The target is a bacterial DUF2147 domain-containing protein.

Target sequence: MKKLGLILALMAFSCVSYAQSITEGTWWNEEKTSRVQFYEQGGKMYGKIVWLSEPTENGKPKVDKNNPKEALKSKPLMGLVFLKGFEKDGEKSWEDGTIYDPRNGKTYSSEMTLVSADQLDVRGYIGISLIGRTSEFTRYKGN

Starting binder: GGFLNNMSFEGMSAEEFFAERAKYIRLVLAAADGEKRRWILALLDLLRTHPEVIGELDDLDTEAEIKEWTERKVAAQ

Nothing here was measured in the lab: every structure and every outcome is a computer prediction.

In silico, the first round's mutations, F3V, Y24F, L44V and L60N, should sharply lower affinity relative to the starting design, our first reference. There, the binder's loop residue Phe3 lies against target Ser34, Ile49, Phe82 and Pro102, while its helical Tyr24 and Leu44 both meet target Leu130. Binder Leu60 only grazes the target. The variant cannot be placed reliably. Shrinking hydrophobic side chains may leave gaps, but no one mutation can be blamed.

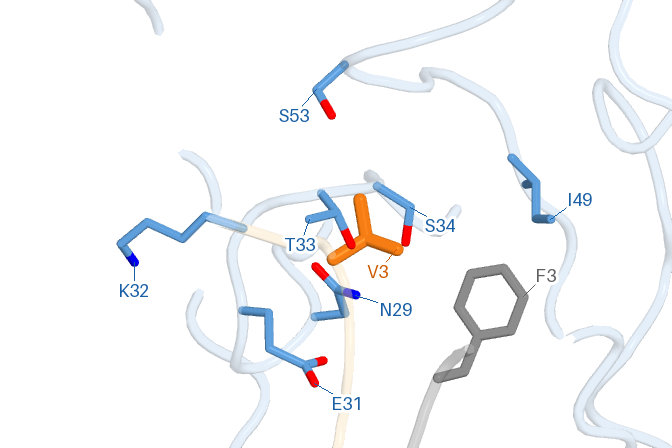
F3V laid onto the reference pose near target Thr33, Ser34 and Ile49, with the old side chain gray, the new one orange and target residues blue. In every panel, a dashed line is a polar contact in that particular model; some don't hold up in repeat predictions, and the text doesn't count them.

The predicted binding outcome for F9M, with the reference as the point of comparison, is a loss. Phe9, in the binder's opening loop, rests on target Ile131 and Gly132, and methionine reaches the same pair. The contacts do not explain the drop, though a rigid ring may cover this surface better than a flexible chain.

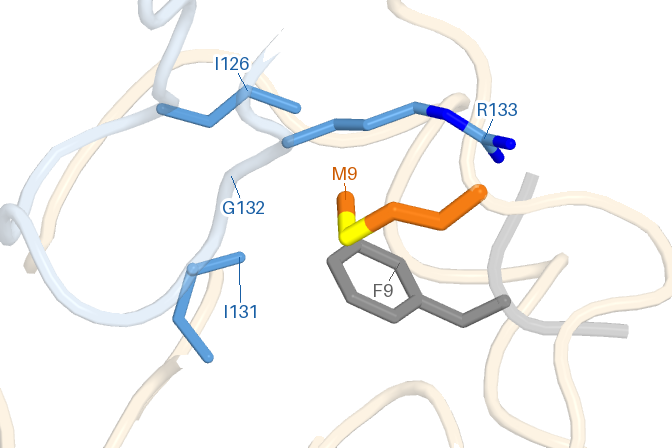
F9M with target Ile126, Ile131, Gly132 and Arg133.

Consider R21L, which is expected to worsen binding greatly. Arg21, in the binder's first helix, sits close to the like charges of target Arg123 and Arg133, but also hydrogen-bonds to the backbone of target Leu130 and Gly132. Leucine removes the charge and cannot make those bonds, and no dependable pose emerges. The bonds seem to be worth more than the repulsion costs.

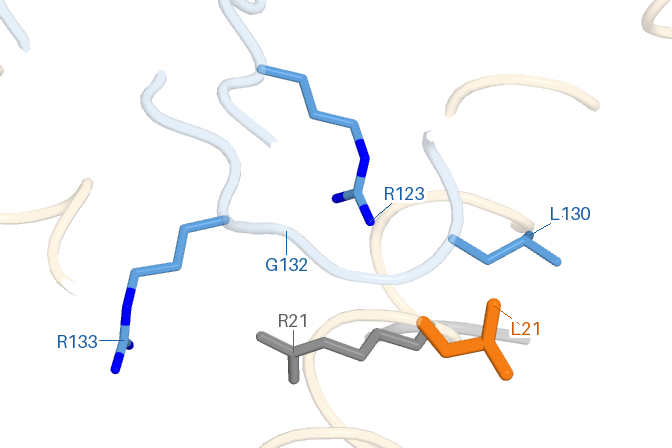
R21L with target Arg123, Leu130, Gly132 and Arg133.

Following L4K, Y24K, I40L and E63I, the binder is predicted to bind more weakly. Binder Leu4 lies against target Ile99, Tyr108 and Gly124, whereas Lys4 leaves that largely hydrophobic patch for target Asn29, Glu31 and Thr33. Binder Lys24 gains a salt bridge to target Glu111 but brings positive charge near target Arg123. Binder position 40 loosens its hold on target Ile128, and position 63 loses target Gly127. Lost nonpolar contact may outweigh the new polar bonds, though the four effects cannot be separated.

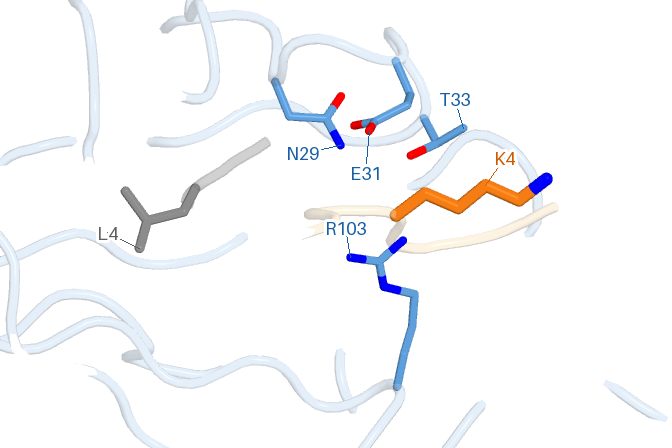
L4K, with the old binder laid onto the new pose, beside target Asn29, Glu31, Thr33 and Arg103.

Bottom line on F17L: poorer predicted binding. Phe17, in the binder's first helix, presses against target Leu130 and Ile131, which the smaller leucine only brushes. The pose shifts, and the binder's opening loop trades contacts with target Ile49, Phe82 and Ile99 for others around Asn29, Thr33 and Arg103. The ring probably helps seat the helix.

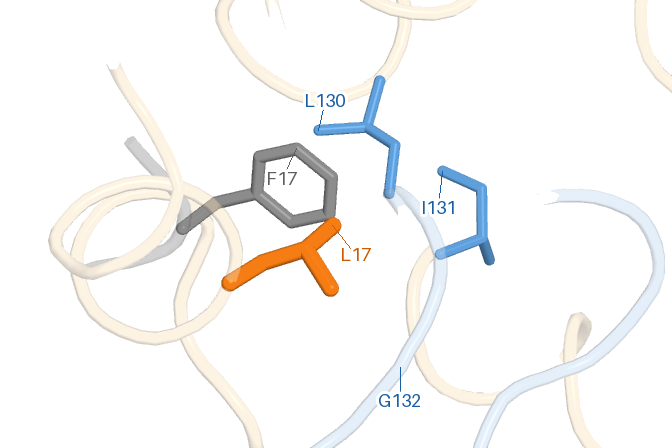
F17L with target Leu130, Ile131 and Gly132.

Taken as a whole, the variant with G2Q, E20Y, D61Y and E63Y may well bind far less tightly than the reference, by prediction. Binder Gly2 and Glu20 have only marginal contacts to lose, but binder Asp61 forms a salt bridge with target Lys106, and binder Glu63 lies against target Gly127 and Ile128. The variant's position on the target is uncertain. Losing the bridge or accommodating three tyrosines could be responsible.

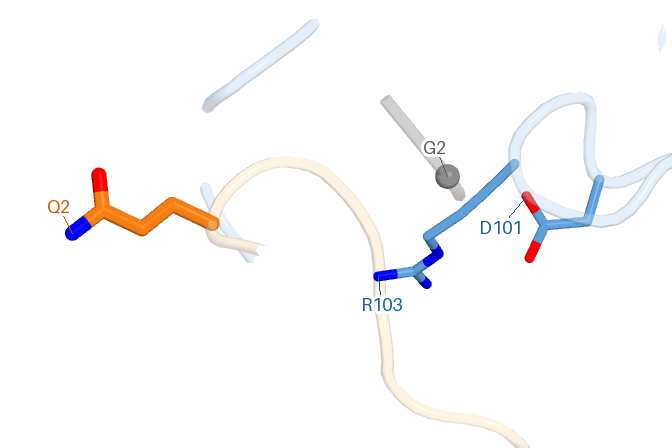
G2Q laid onto the reference pose near target Asp101 and Arg103.

In silico, N6Y, F9L, R21H and E63Y together should lower affinity steeply. Binder Asn6 makes a backbone hydrogen bond to target Arg133, and the other three positions all meet the target's loop from Gly127 to Gly132. No trustworthy pose is available for comparison. Binder positions 9 and 21 have each proved sensitive alone, so they are plausible suspects.

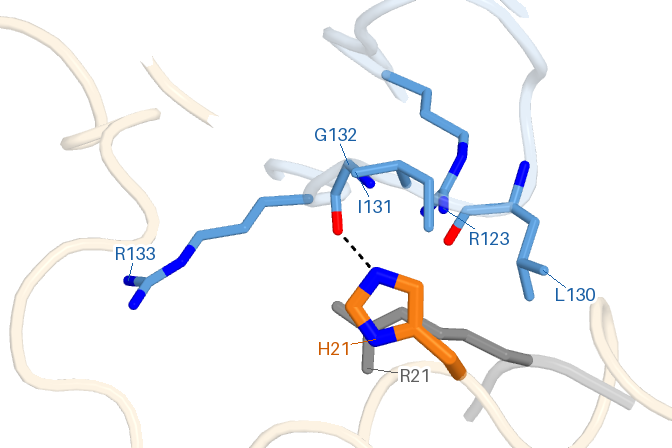
R21H with target Arg123, Leu130, Ile131, Gly132 and Arg133.

For N5F, the predicted binding outcome against the reference is a large gain. Asn5, in the binder's opening loop, hydrogen-bonds to target Glu30. Phenylalanine instead settles among target Phe82, Ile99, Tyr100, Asp101 and Tyr108. Its neighbors rearrange: binder Phe3 leaves target Ile49 and Phe82, binder Leu4 leaves target Ile99, and they gain backbone hydrogen bonds to target Thr33 and Asn29, respectively. Burying a ring against these aromatic-rich strands probably repays the lost polar bond many times over. N5F is carried into the new reference.

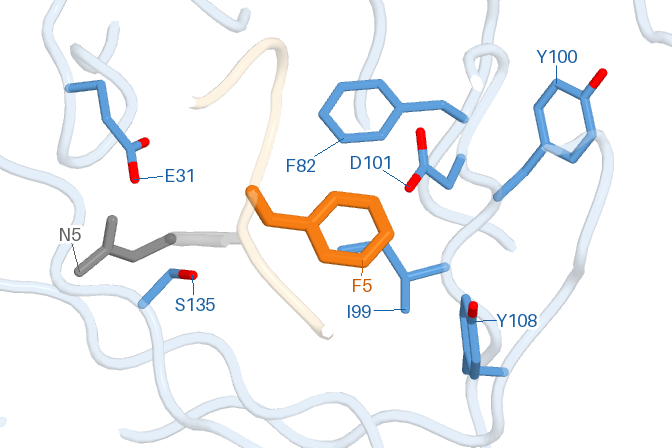
N5F, with the old binder laid onto the new pose, among target Phe82, Ile99, Tyr100, Asp101 and Tyr108.

Consider F9E, which the prediction says worsens binding severely. Binder Phe9 now covers target Ile131, Gly132 and Arg133. Glutamate might seem a natural partner for that arginine, yet it makes no stable contact. The pose moves, and binder Phe3 and Leu4 lose backbone bonds to target Asn29 and Thr33. As with methionine, the result suggests that this site prefers a flat, nonpolar ring.

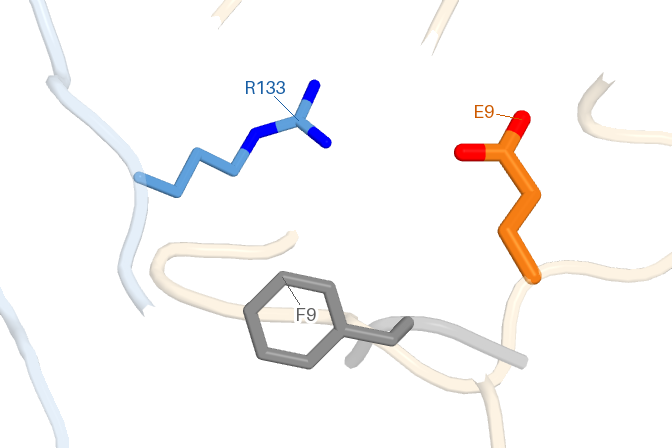
F9E, with the old binder laid onto the new pose, near target Arg133.

Following M7L, F9K, L60I and I66T, the binder is expected to bind much more weakly. In the reference, binder Met7 stretches across target Tyr108, Gly124, Tyr125 and Ile126, binder Ile66 meets target Ile126 and Ile131, and binder Leu60 is peripheral. The variant has no well-defined pose. Polar replacements for Phe9 and Ile66 plausibly spoil the cover over target Ile131, although neither is isolated here.

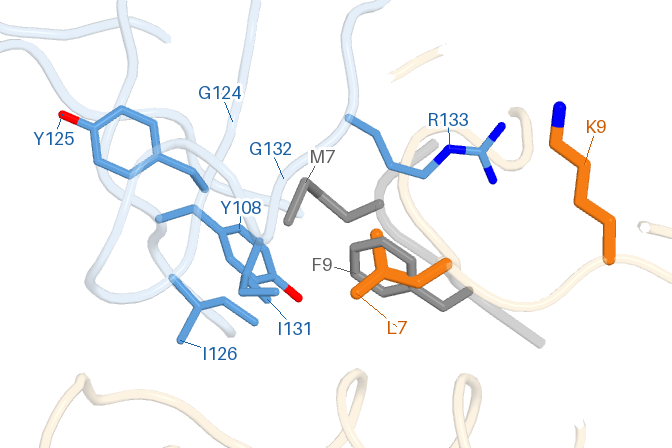
M7L and F9K laid onto the reference pose near target Tyr108, Ile126, Ile131 and Arg133.

Bottom line on R21N: improved predicted binding. Binder Asn21 keeps the hydrogen bond to the backbone of target Gly132, touches target Leu130, and hydrogen-bonds to target Arg123, where arginine met a like charge. Next door, binder Glu20 gains a salt bridge to target Arg133 and a bond to the backbone of target Thr134. Set beside leucine, asparagine suggests that removing the charge helps provided the hydrogen bonding survives. The bulkier histidine was only tried in combination. R21N joins the reference.

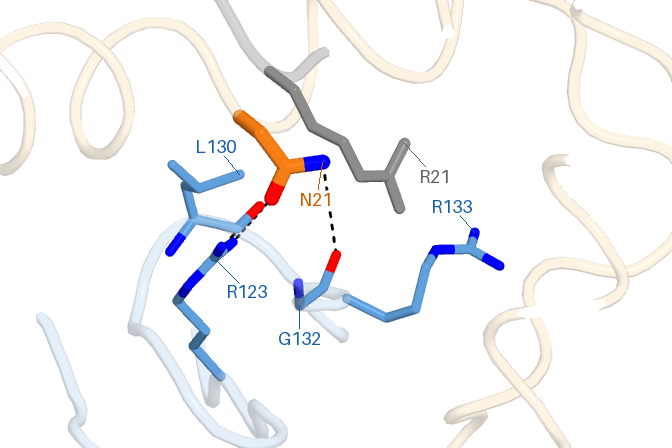
R21N with target Arg123, Leu130, Gly132 and Arg133.

Taken alone, the M7L variant may well bind less tightly than the reference, according to the prediction. Leucine keeps target Tyr108, Gly124 and Arg133 but loses Tyr125. Binder Phe5 also slips away from target Phe82, Tyr100 and Asp101 toward Arg123, Gly124 and Ser135. Methionine's longer, unbranched chain may fit better here and help keep the nearby ring in place.

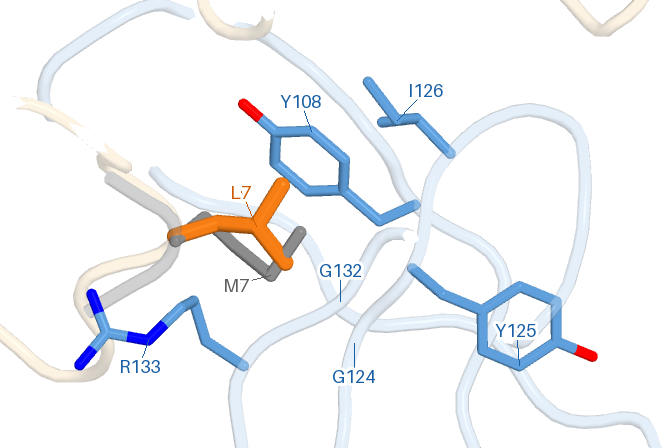
M7L with target Tyr108, Gly124, Tyr125, Ile126 and Arg133.

In silico, F3Y should not appreciably alter affinity. Either binder ring lies against target Arg103, and the backbone bonds to target Asn29 and Thr33 persist. The added hydroxyl finds no partner, and a distant contact between binder Ile66 and target Ile131 lapses without evident cost. The reference keeps Phe3.

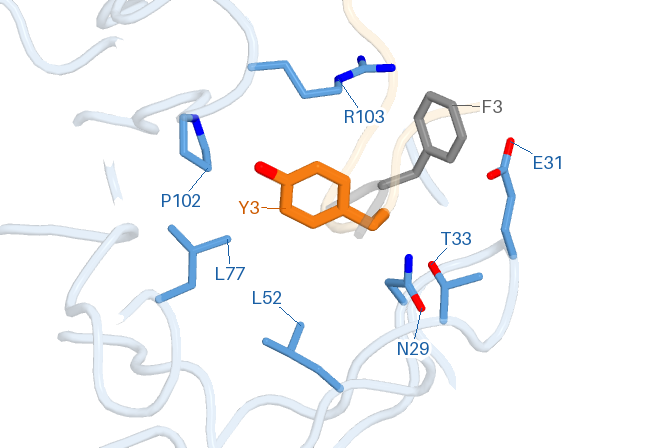
F3Y with target Asn29, Glu31, Thr33 and Arg103.

The computed binding outcome for G2P, Y24W, V28N and L60H, compared with the reference, is a gain. Binder Pro2 reaches target Leu52 and Leu77, where glycine had no side chain to offer. In the first helix, Trp24 retains tyrosine's contacts with target Glu111, Arg123, Ser129 and Leu130 and adds a hydrogen bond to Glu111. Binder Asn28 stays against target Leu130 and bonds to target Ser129, while binder His60 remains marginal. This round cannot divide the credit, and all four mutations enter the reference.

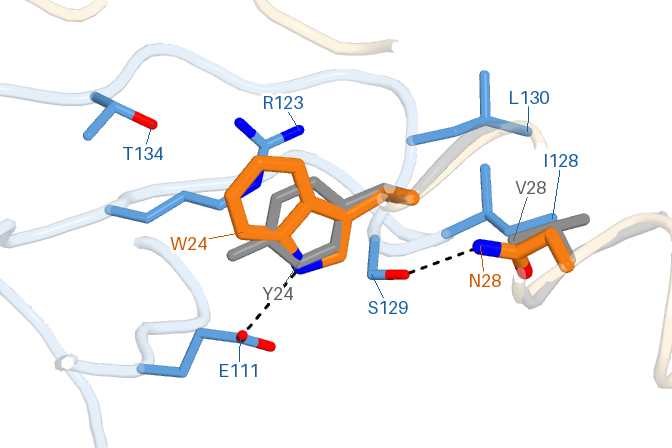
Y24W and V28N with target Glu111, Arg123, Ser129 and Leu130.

Consider N28D, which is predicted to leave binding about the same. Binder Asn28 hydrogen-bonds to target Ser129, and aspartate bonds to the backbone of target Ser129 and Leu130. Either small polar side chain seems able to serve this loop, so Asn28 stays.

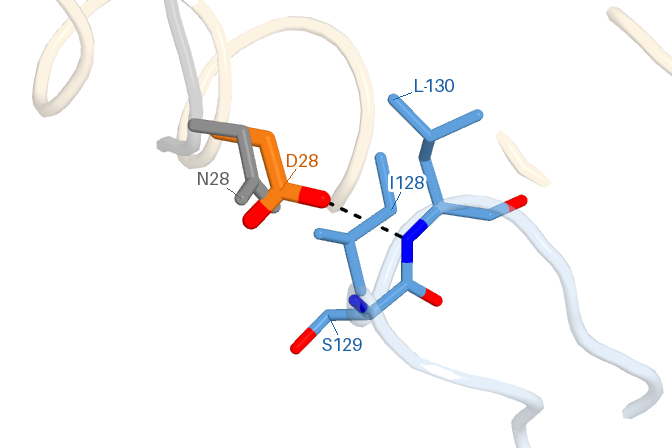
N28D with target Ile128, Ser129 and Leu130.

Following W24Y, the modelled binder holds the target more weakly. Tyrosine still meets target Arg123, Ser129 and Leu130, but loses both the hydrogen bond and the close contact with target Glu111. This reversal isolates one member of the earlier set and shows that Trp24 contributes in the present design, probably because its larger ring can span the site while donating a bond to the glutamate.

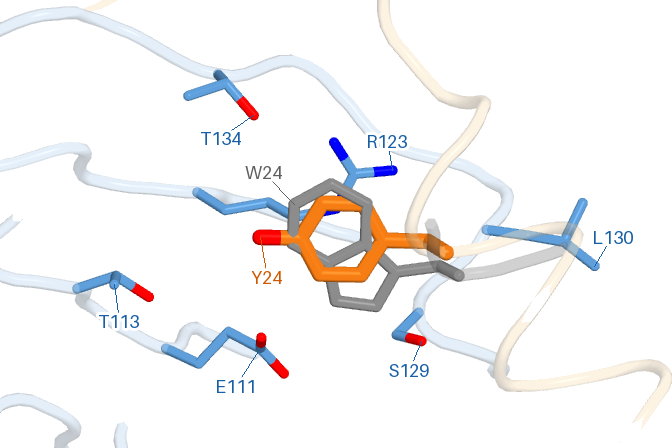
W24Y with target Glu111, Arg123, Ser129 and Leu130.

Bottom line on E20W: binding is predicted to be poorer. Binder Glu20 pairs with target Arg133 and hydrogen-bonds to the backbone of target Thr134. Tryptophan gives up both and only skims target Arg123. Although marginal in the starting design, the glutamate now appears to supply charge pairing that bulk cannot replace.

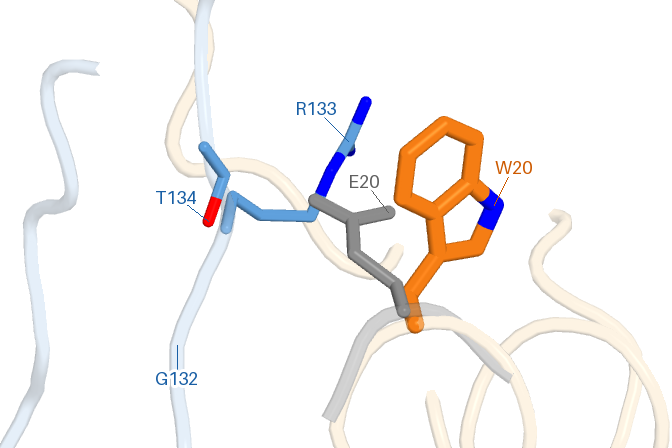
E20W with target Gly132, Arg133 and Thr134.

By itself, the K23R variant is predicted to bind about as tightly as the reference. Lysine and arginine at this position in the binder's first helix both just brush target Thr113. Exchanging positive side chains at the rim seems to matter little, and Lys23 is retained.

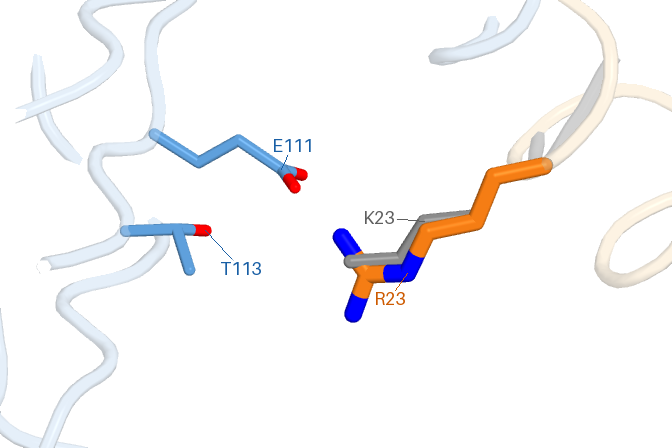
K23R with target Glu111 and Thr113.

In silico, E63H should leave affinity essentially unchanged. Glu63, in the binder's fourth helix, rests against target Gly127, and histidine adds target Ile128. The extra contact brings no clear benefit and the charge seems dispensable, so the reference stands.

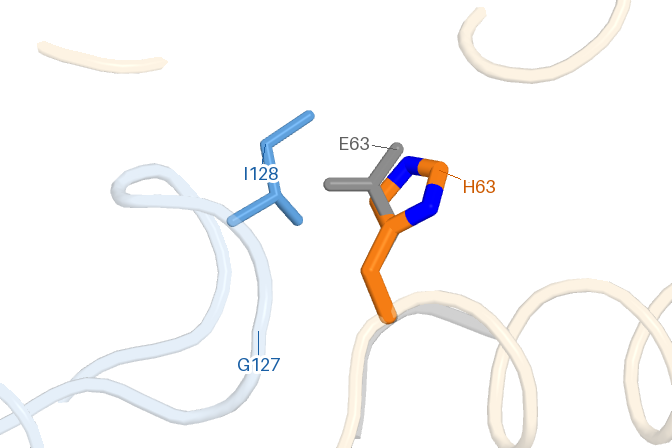
E63H with target Gly127 and Ile128.

The best design overall carries G2P, N5F, R21N, Y24W, V28N and L60H. It has a confidently modelled interface and is predicted to bind far better than the starting design.

Final binder: GPFLFNMSFEGMSAEEFFAENAKWIRLNLAAADGEKRRWILALLDLLRTHPEVIGELDDHDTEAEIKEWTERKVAAQ

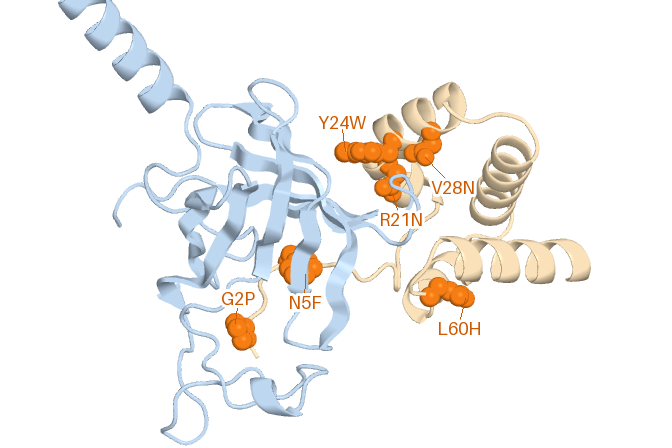
The final complex, with the target pale blue, the binder pale orange and the side chains that differ from the start as orange spheres.

For this target, the predictions favor nonpolar side chains along the binder's opening loop: phenylalanine at 5 against target Phe82, Ile99 and Tyr108, methionine at 7 along target Gly124 and Tyr125, and phenylalanine at 9 over target Ile131 and Gly132. Binder Pro2 and Leu4 extend this hydrophobic contact, though neither was tested alone.

In the binder's first helix, they favor an acid at 20 for target Arg133, a small neutral hydrogen bonder at 21 for target Arg123 and Gly132, and tryptophan at 24 reaching target Glu111. Phenylalanine beats leucine at 17, as tested in the starting design. The later helices cover target Ile126, Ile128 and Ile131, and binder Asp61 pairs with target Lys106, but the value of these contacts is largely untested. Binder positions 3, 23, 28 and 63 tolerate the single substitutions tried.

The predictions argue against shrinking the binder's rings at 9, 17 or 24, placing charge at 9, branching the side chain at 7, and trading the polar bonds at 20 or 21 for hydrophobic bulk.